The binder covers a surface made mostly of β-strands and adjoining loops on a YopX protein domain-containing protein from Deinococcus. The binder is a helical miniprotein of 79 residues. All structures and outcomes described here are computational predictions, plausible but not measured by experiment.

Target sequence: MGTFDILVIPQRCEQCRNIVENRYQFKYGTPWQKEFSLGDDVNWEGNPIRWNGRPIPGLIVADAEIEPYPDCKFEYESSVIYIDNGKFIGAGRNSGRFQFGQDDYALPIESYRPLQFEEATQGVSE

Starting binder sequence: NLASLFIKADMPEGIYETLVDVGKMSLKQKKLMLRVVKRVIELLEEIRKIDPNNEDTKEGLKIFEEAKKELEEKIKKMQ

The two are predicted to dock like this:
Amino acid sequence: MGTFDILVIPQRCEQCRNIVENRYQFKYGTPWQKEFSLGDDVNWEGNPIRWNGRPIPGLIVADAEIEPYPDCKFEYESSVIYIDNGKFIGAGRNSGRFQFGQDDYALPIESYRPLQFEEATQGVSE
Amino acid sequence: NLASLFIKADMPEGIYETLVDVGKMSLKQKKLMLRVVKRVIELLEEIRKIDPNNEDTKEGLKIFEEAKKELEEKIKKMQ
């Protein structure tokens, strides 16, 4: 798996409802076990051969894994980080709508994959 | 169509959950999040034009308009 960075965001815990510092591990960019905050830029320092993925303009999601919060032990099964033009803007649960392959460290928002029922409904709305 | 994908990706909820502690955000962070909130409102307004009776869109607009007002007020106090 290699090294990762951490995005630290204060968010309301789904279980205990306290505002906690959620920690999301991710590999998009050039990870050096660094902590990032909202508004920071994705790190693309160094030789591009070491990059995980490449800069993607616009609104994207990065594959992420939330660390369990020590007090209430809550964690998601799958998480994403939201990035807008290379800046961290949020994070949350991935309910299966973004499917990250082996080398997919981040995906454009247009890669969203609706469930079977939603695809049928979406087609009707045209 | 991007607006529809935005809603289906649970993006508005993920953004709103990130806004729970605006007071601790720096001025730079508040300005960034205000821009993001304005973009979310624009996307929800596009959906409302196509589907004006969508209750999720109406509630989303209410929530994000309130977040916008809070961010604007706090930014003004810091400048």

At the start, the binder's first helix runs from target Glu110 and Tyr112, past Tyr82, to Gln11 and Ile19, while its second helix meets target Leu38 and Ile89. Each round edits the parent, meaning the best binder so far.

In round 1, Met33→Phe scores below the starting design. Met33, in the second helix, only grazes target Ile89. An aromatic ring may be too bulky there, but the variant cannot be placed reliably on the target, so its contacts are unknown.

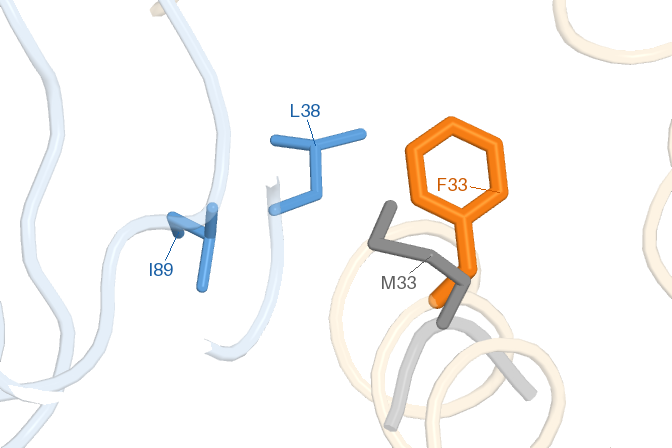
Met33→Phe beside target Leu38 and Ile89, with the old side chain in gray, the new one in orange and target residues in blue. The close-ups each come from a single predicted structure, whose polar contacts are dashed; a bond that most other predictions lack is treated as absent in the text.

In round 2, Phe6→Met/Met25→Glu is expected to be a far weaker binder. In the parent, Phe6 of the first helix rests on target Leu59, and loop residue Met25 brushes target Leu38. The variant has no dependable binding position. Losing the ring, bringing a charge near a leucine, or both could be responsible.

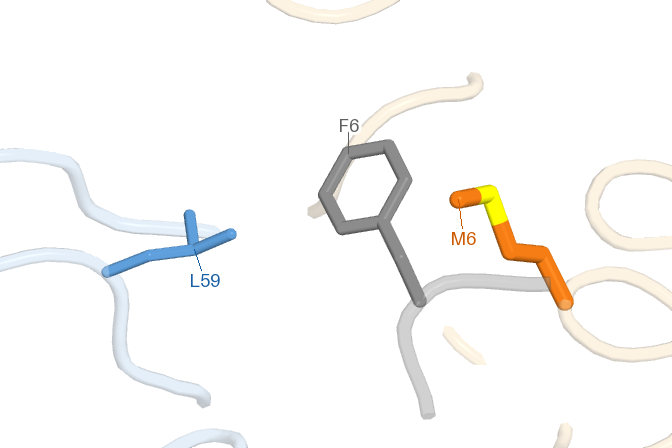
Phe6→Met near target Leu59, with the variant laid onto the parent's pose.

With Val20→Pro in round 3, the modelled interaction gets much weaker. Binder Val20 lies against target Gln11 and Ile19, and no convincing complex emerges after the edit. Proline lacks a backbone amide hydrogen and may distort this part of the first helix.

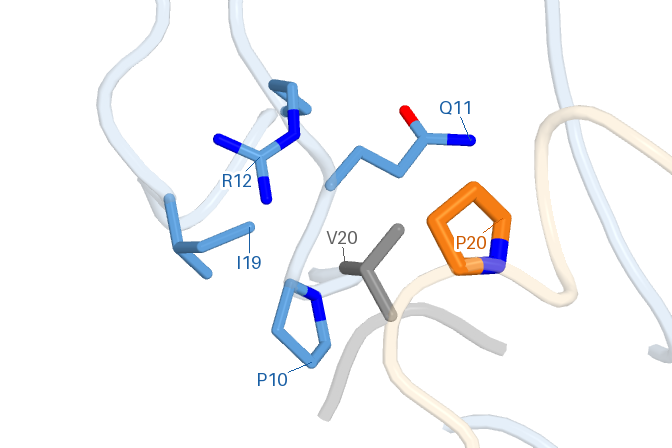
Val20→Pro with target Pro10, Gln11, Arg12 and Ile19.

Round 4 tests Leu32→Met, which is less likely to bind, by the model. Leu32 presses on target Ile89 from the second helix. The variant's placement is uncertain, but flexible, unbranched methionine plausibly fits this spot less snugly.

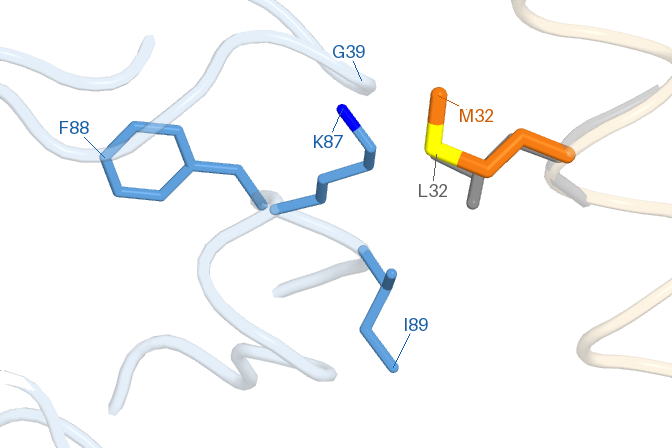
Leu32→Met, superposed on the parent's pose, with target Gly39, Lys87, Phe88 and Ile89.

In round 5, Leu32→Met/Val36→Lys scores far below the parent. Both original side chains contact target Ile89, and the variant finds no reliable fit. The drop exceeds that for Leu32→Met alone, suggesting that lysine adds a penalty by bringing charge to a hydrophobic contact.

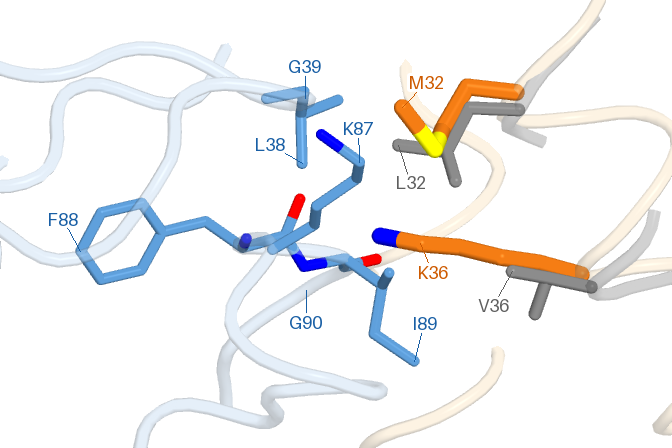
Leu32→Met/Val36→Lys, overlaid on the parent's pose, near target Leu38, Lys87 and Ile89.

With Gly14→Trp in round 6, the modelled interface deteriorates sharply. Gly14, in the first helix, lies just within reach of target Gln11, Tyr82 and Ala91. The new contacts are unresolved, but an indole probably needs more room than this close approach allows.

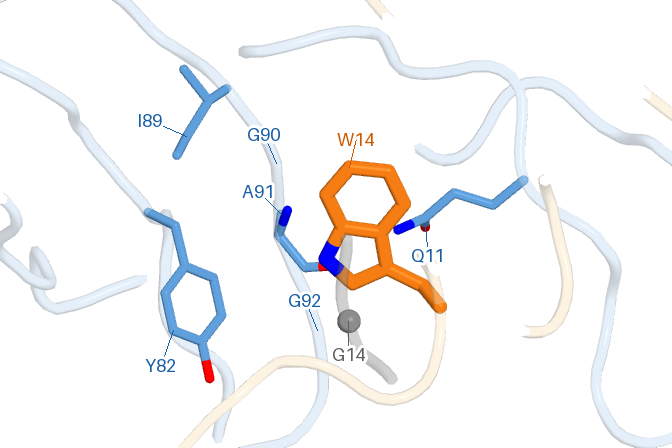
Gly14→Trp among target Gln11, Tyr82 and Ile89 through Gly92.

Round 7 introduces Val20→Leu/Asp21→Leu, and the modelled interaction gets weaker. The edits replace the valine against target Gln11 and Ile19 and an aspartate that skims target Pro10 and Ile19. The extra hydrophobic surface yields no trustworthy complex, and the two effects cannot be separated.

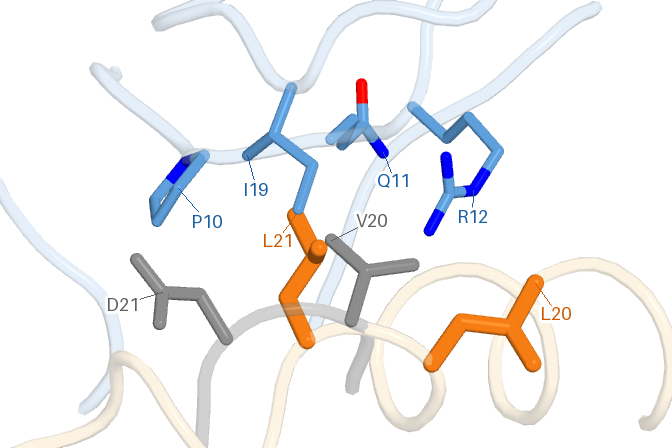
Val20→Leu/Asp21→Leu facing target Pro10, Gln11, Arg12 and Ile19.

In round 8, Gly14→Phe scores below the parent. Like tryptophan, the ring replaces a glycine near target Tyr82 and Ala91 and leaves the binder without a settled position. The milder loss with the smaller ring is consistent with crowding.

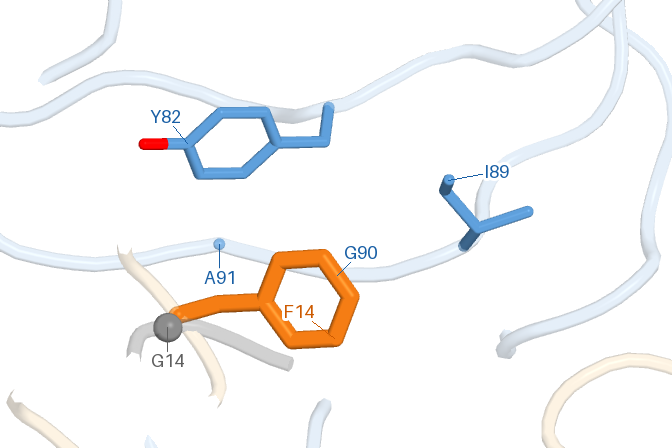
Gly14→Phe with target Tyr82, Ile89, Gly90 and Ala91.

In round 9, Met25→Phe is expected to be a far stronger binder. Where methionine only brushed target Leu38, phenylalanine sits against it, probably because a broad, rigid ring covers the leucine better. The binder also shifts. Its Asp10 gains a hydrogen bond to the backbone of target Ser95, its Met11 backbone bonds to target Tyr82, and its Ile15 reaches that same tyrosine. Binder Leu2 and Leu5 leave target Glu110, and Leu5 also leaves target Tyr112. This variant becomes the parent.

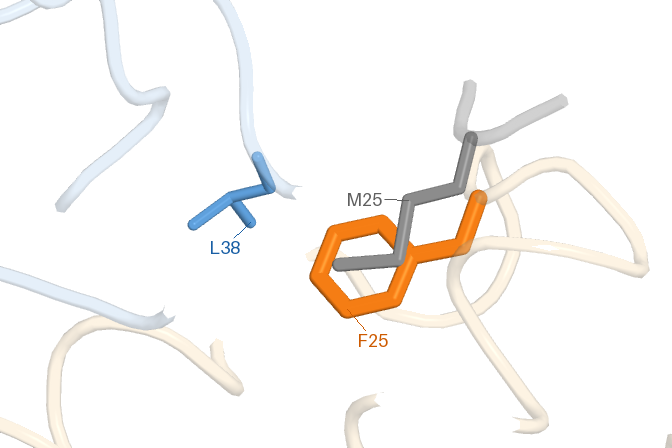
Met25→Phe beside target Leu38.

Round 10 makes Ile15→Leu, which scores far below the new parent. Ile15, in the first helix, spans target Tyr82 and Ile89, whereas leucine keeps only Ile89. The binder moves, and its Asp10 loses hydrogen bonds to target Tyr82 and Ser95. New bonds from the Asp10 and Met11 backbones to target Arg97, and a contact from binder Pro12 to Tyr82, apparently do not compensate. Since the two side chains are isomers, shape is the likely cause.

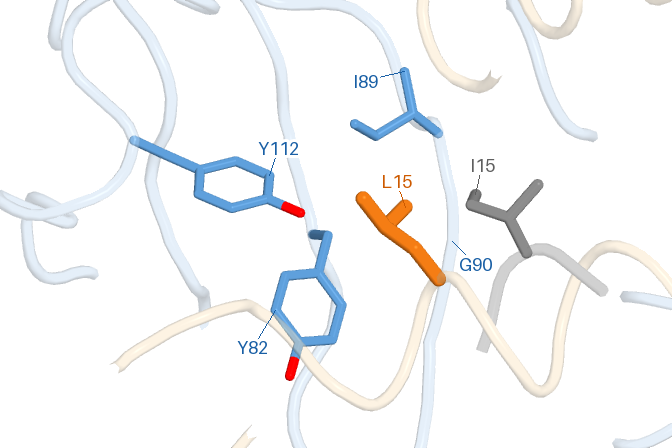
Ile15→Leu with target Tyr82, Ile89, Gly90 and Tyr112.

In round 11, Asp21→Tyr is much less likely to bind, by the model. Binder Asp21 makes only glancing contact with target Pro10 and Ile19, and the variant cannot be positioned with confidence. Bulk may be the problem, though these slight contacts do not explain so large a loss.

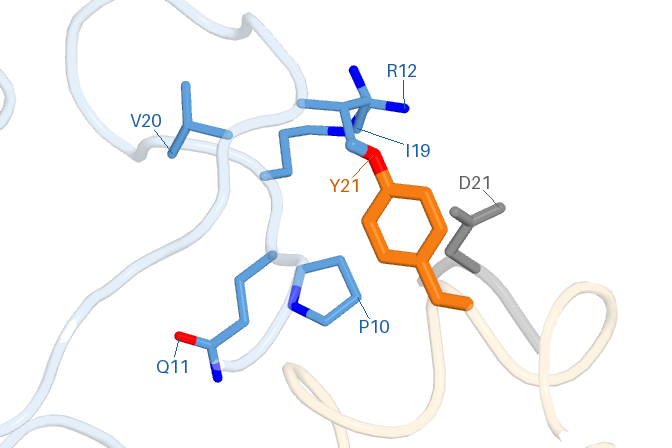
Asp21→Tyr near the target's Pro10, Gln11, Arg12, Ile19 and Val20.

With Val20→Trp in round 12, the modelled interaction gets far weaker. Valine's fit against target Gln11 and Ile19 gives way to an ill-defined complex. Together with the earlier edits here, this suggests a site suited to a small side chain on an undistorted helix.

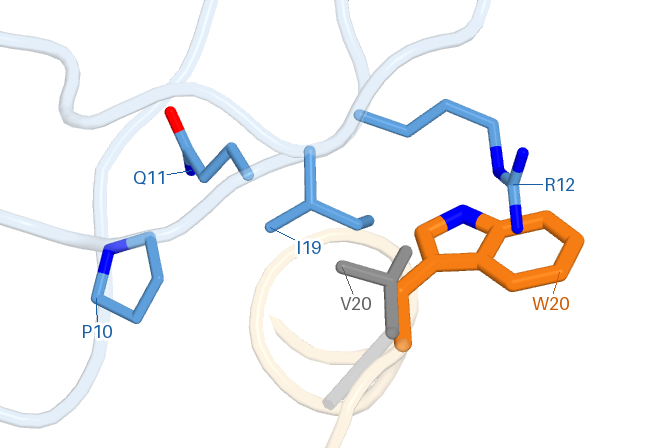
Val20→Trp with target Pro10, Gln11, Arg12 and Ile19.

In round 13, Gln29→Tyr/Arg35→Tyr scores below the parent. In the second helix, Gln29 hydrogen-bonds to the backbone of target Leu38, and Arg35 forms a salt bridge with target Asp84. The variant sits differently: Tyr29 leans on Leu38, while Tyr35 hydrogen-bonds to the side chain and backbone of Asp84 and lies against target Asp84, Lys87 and Ile89. These contacts seem not to repay the loss of the original polar pairings.

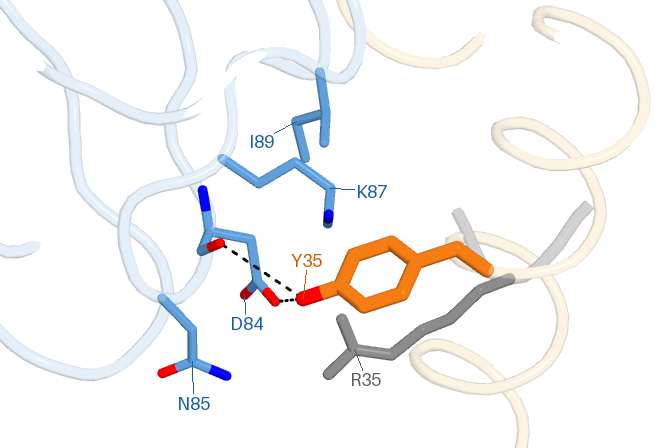
Arg35→Tyr with target Asp84, Asn85, Lys87 and Ile89.

Round 14 tests Ile15→Val/Glu70→Ala, expected to be a much weaker binder. Ile15 bridges target Tyr82 and Ile89, while Glu70, in the third helix, has no consistent target contact. The variant's placement is unreliable. Valine's shorter reach is the likelier cause, although an effect of Ala70 on the fold cannot be excluded.

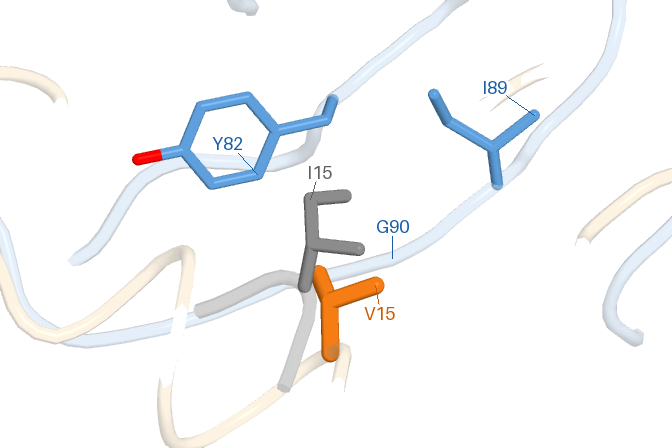
Ile15→Val beside target Tyr82, Ile89 and Gly90.

With Lys8→Leu/Asp21→Asn in round 15, the modelled interface improves. Position 8, in the first helix, makes no lasting target contact in either parent or variant. Asn21 settles onto target Pro10, which aspartate only skimmed, and binder Gln29 and Met33 gain contacts with target Leu38. A neutral amide may suit this nonpolar spot better than a carboxylate, but neither edit is tested alone. Both are carried forward.

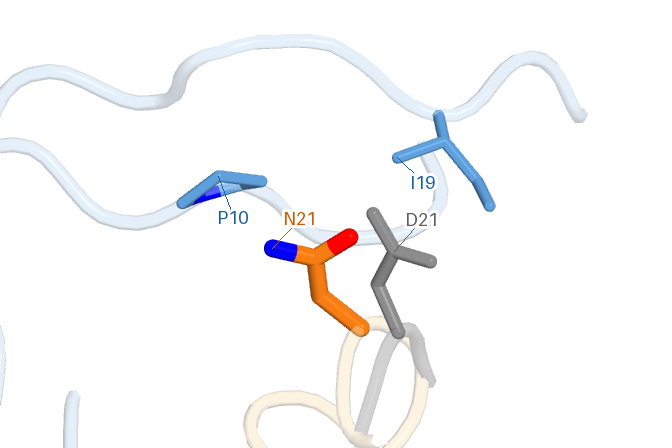
Asp21→Asn with target Pro10 and Ile19.

In round 16, Glu17→Gln/Val20→Glu scores far below the updated parent. Glu17, in the first helix, lightly touches target Pro10, Gln11 and Arg12; Gln17 rests on Gln11 and hydrogen-bonds to target Tyr76 and the Arg12 backbone. Glu20, however, trades valine's contacts with target Gln11 and Ile19 for one with Arg12. The binder shifts, and its Met33 leaves target Leu38. Losing the valine plausibly outweighs the new bonds.

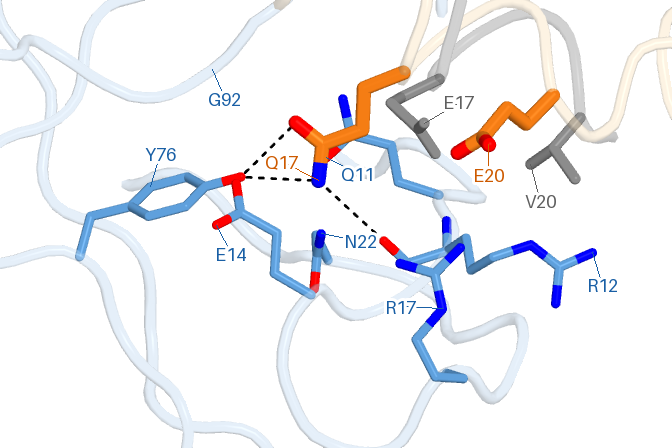
Glu17→Gln/Val20→Glu among target residues including Gln11, Arg12, Glu14 and Tyr76.

With Leu32→Val in round 17, the modelled interface deteriorates greatly. The shorter side chain meets target Gly39 instead of Ile89. Binder Ile15 loses target Tyr82 and Ile89, and binder Ala9 loses target Arg97, although binder Met11 and Asn21 gain target Leu59 and Ile19, respectively. Given the methionine result, both the reach and the branching of leucine appear to matter.

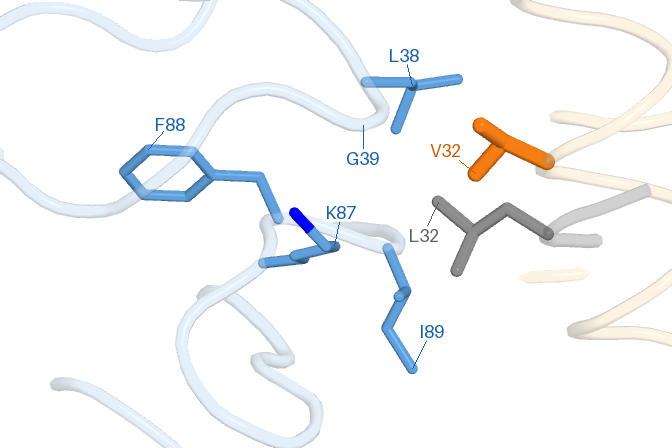
Leu32→Val with target Leu38, Gly39, Lys87, Phe88 and Ile89.

The best design is that of round 15, carrying Lys8→Leu/Asp21→Asn/Met25→Phe. It scores far above the start, and its interface is predicted with confidence.

Final binder sequence: NLASLFILADMPEGIYETLVNVGKFSLKQKKLMLRVVKRVIELLEEIRKIDPNNEDTKEGLKIFEEAKKELEEKIKKMQ

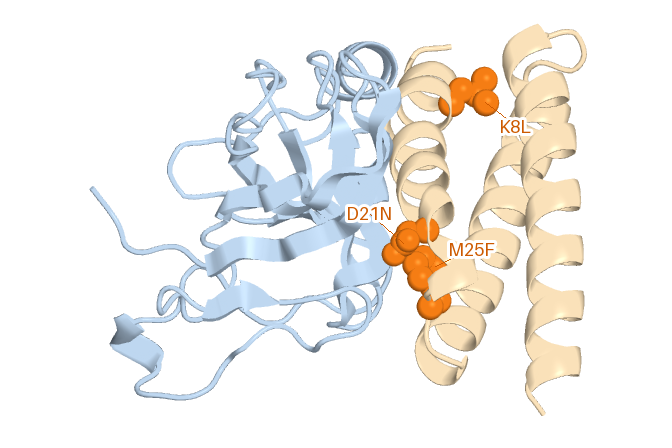
The whole final complex, with the target in pale blue, the binder in pale orange and side chains that differ from the start as orange spheres.

The predictions favor a binder that covers target Leu38, Tyr82 and Ile89 with closely fitted hydrophobic side chains. These are Phe25 on Leu38, Ile15 across Tyr82 and Ile89, Leu32 and Val36 on Ile89, and Met33 between Leu38 and Ile89. They also favor glycine at binder position 14, valine at 20 against target Gln11 and Ile19 and, less certainly, a small neutral amide at 21. The preferred design keeps polar links from binder Asp10 to target Tyr82 and Ser95, Thr18 to target Gln11, Gln29 to the target Leu38 backbone, and Arg35 to target Asp84, though none is tested individually.

The model disfavors aromatic bulk at binder positions 14, 20, 21 and 33, proline at 20, and even conservative swaps at 15 and 32. Paired edits suggest also avoiding charge at 20, 25 and 36.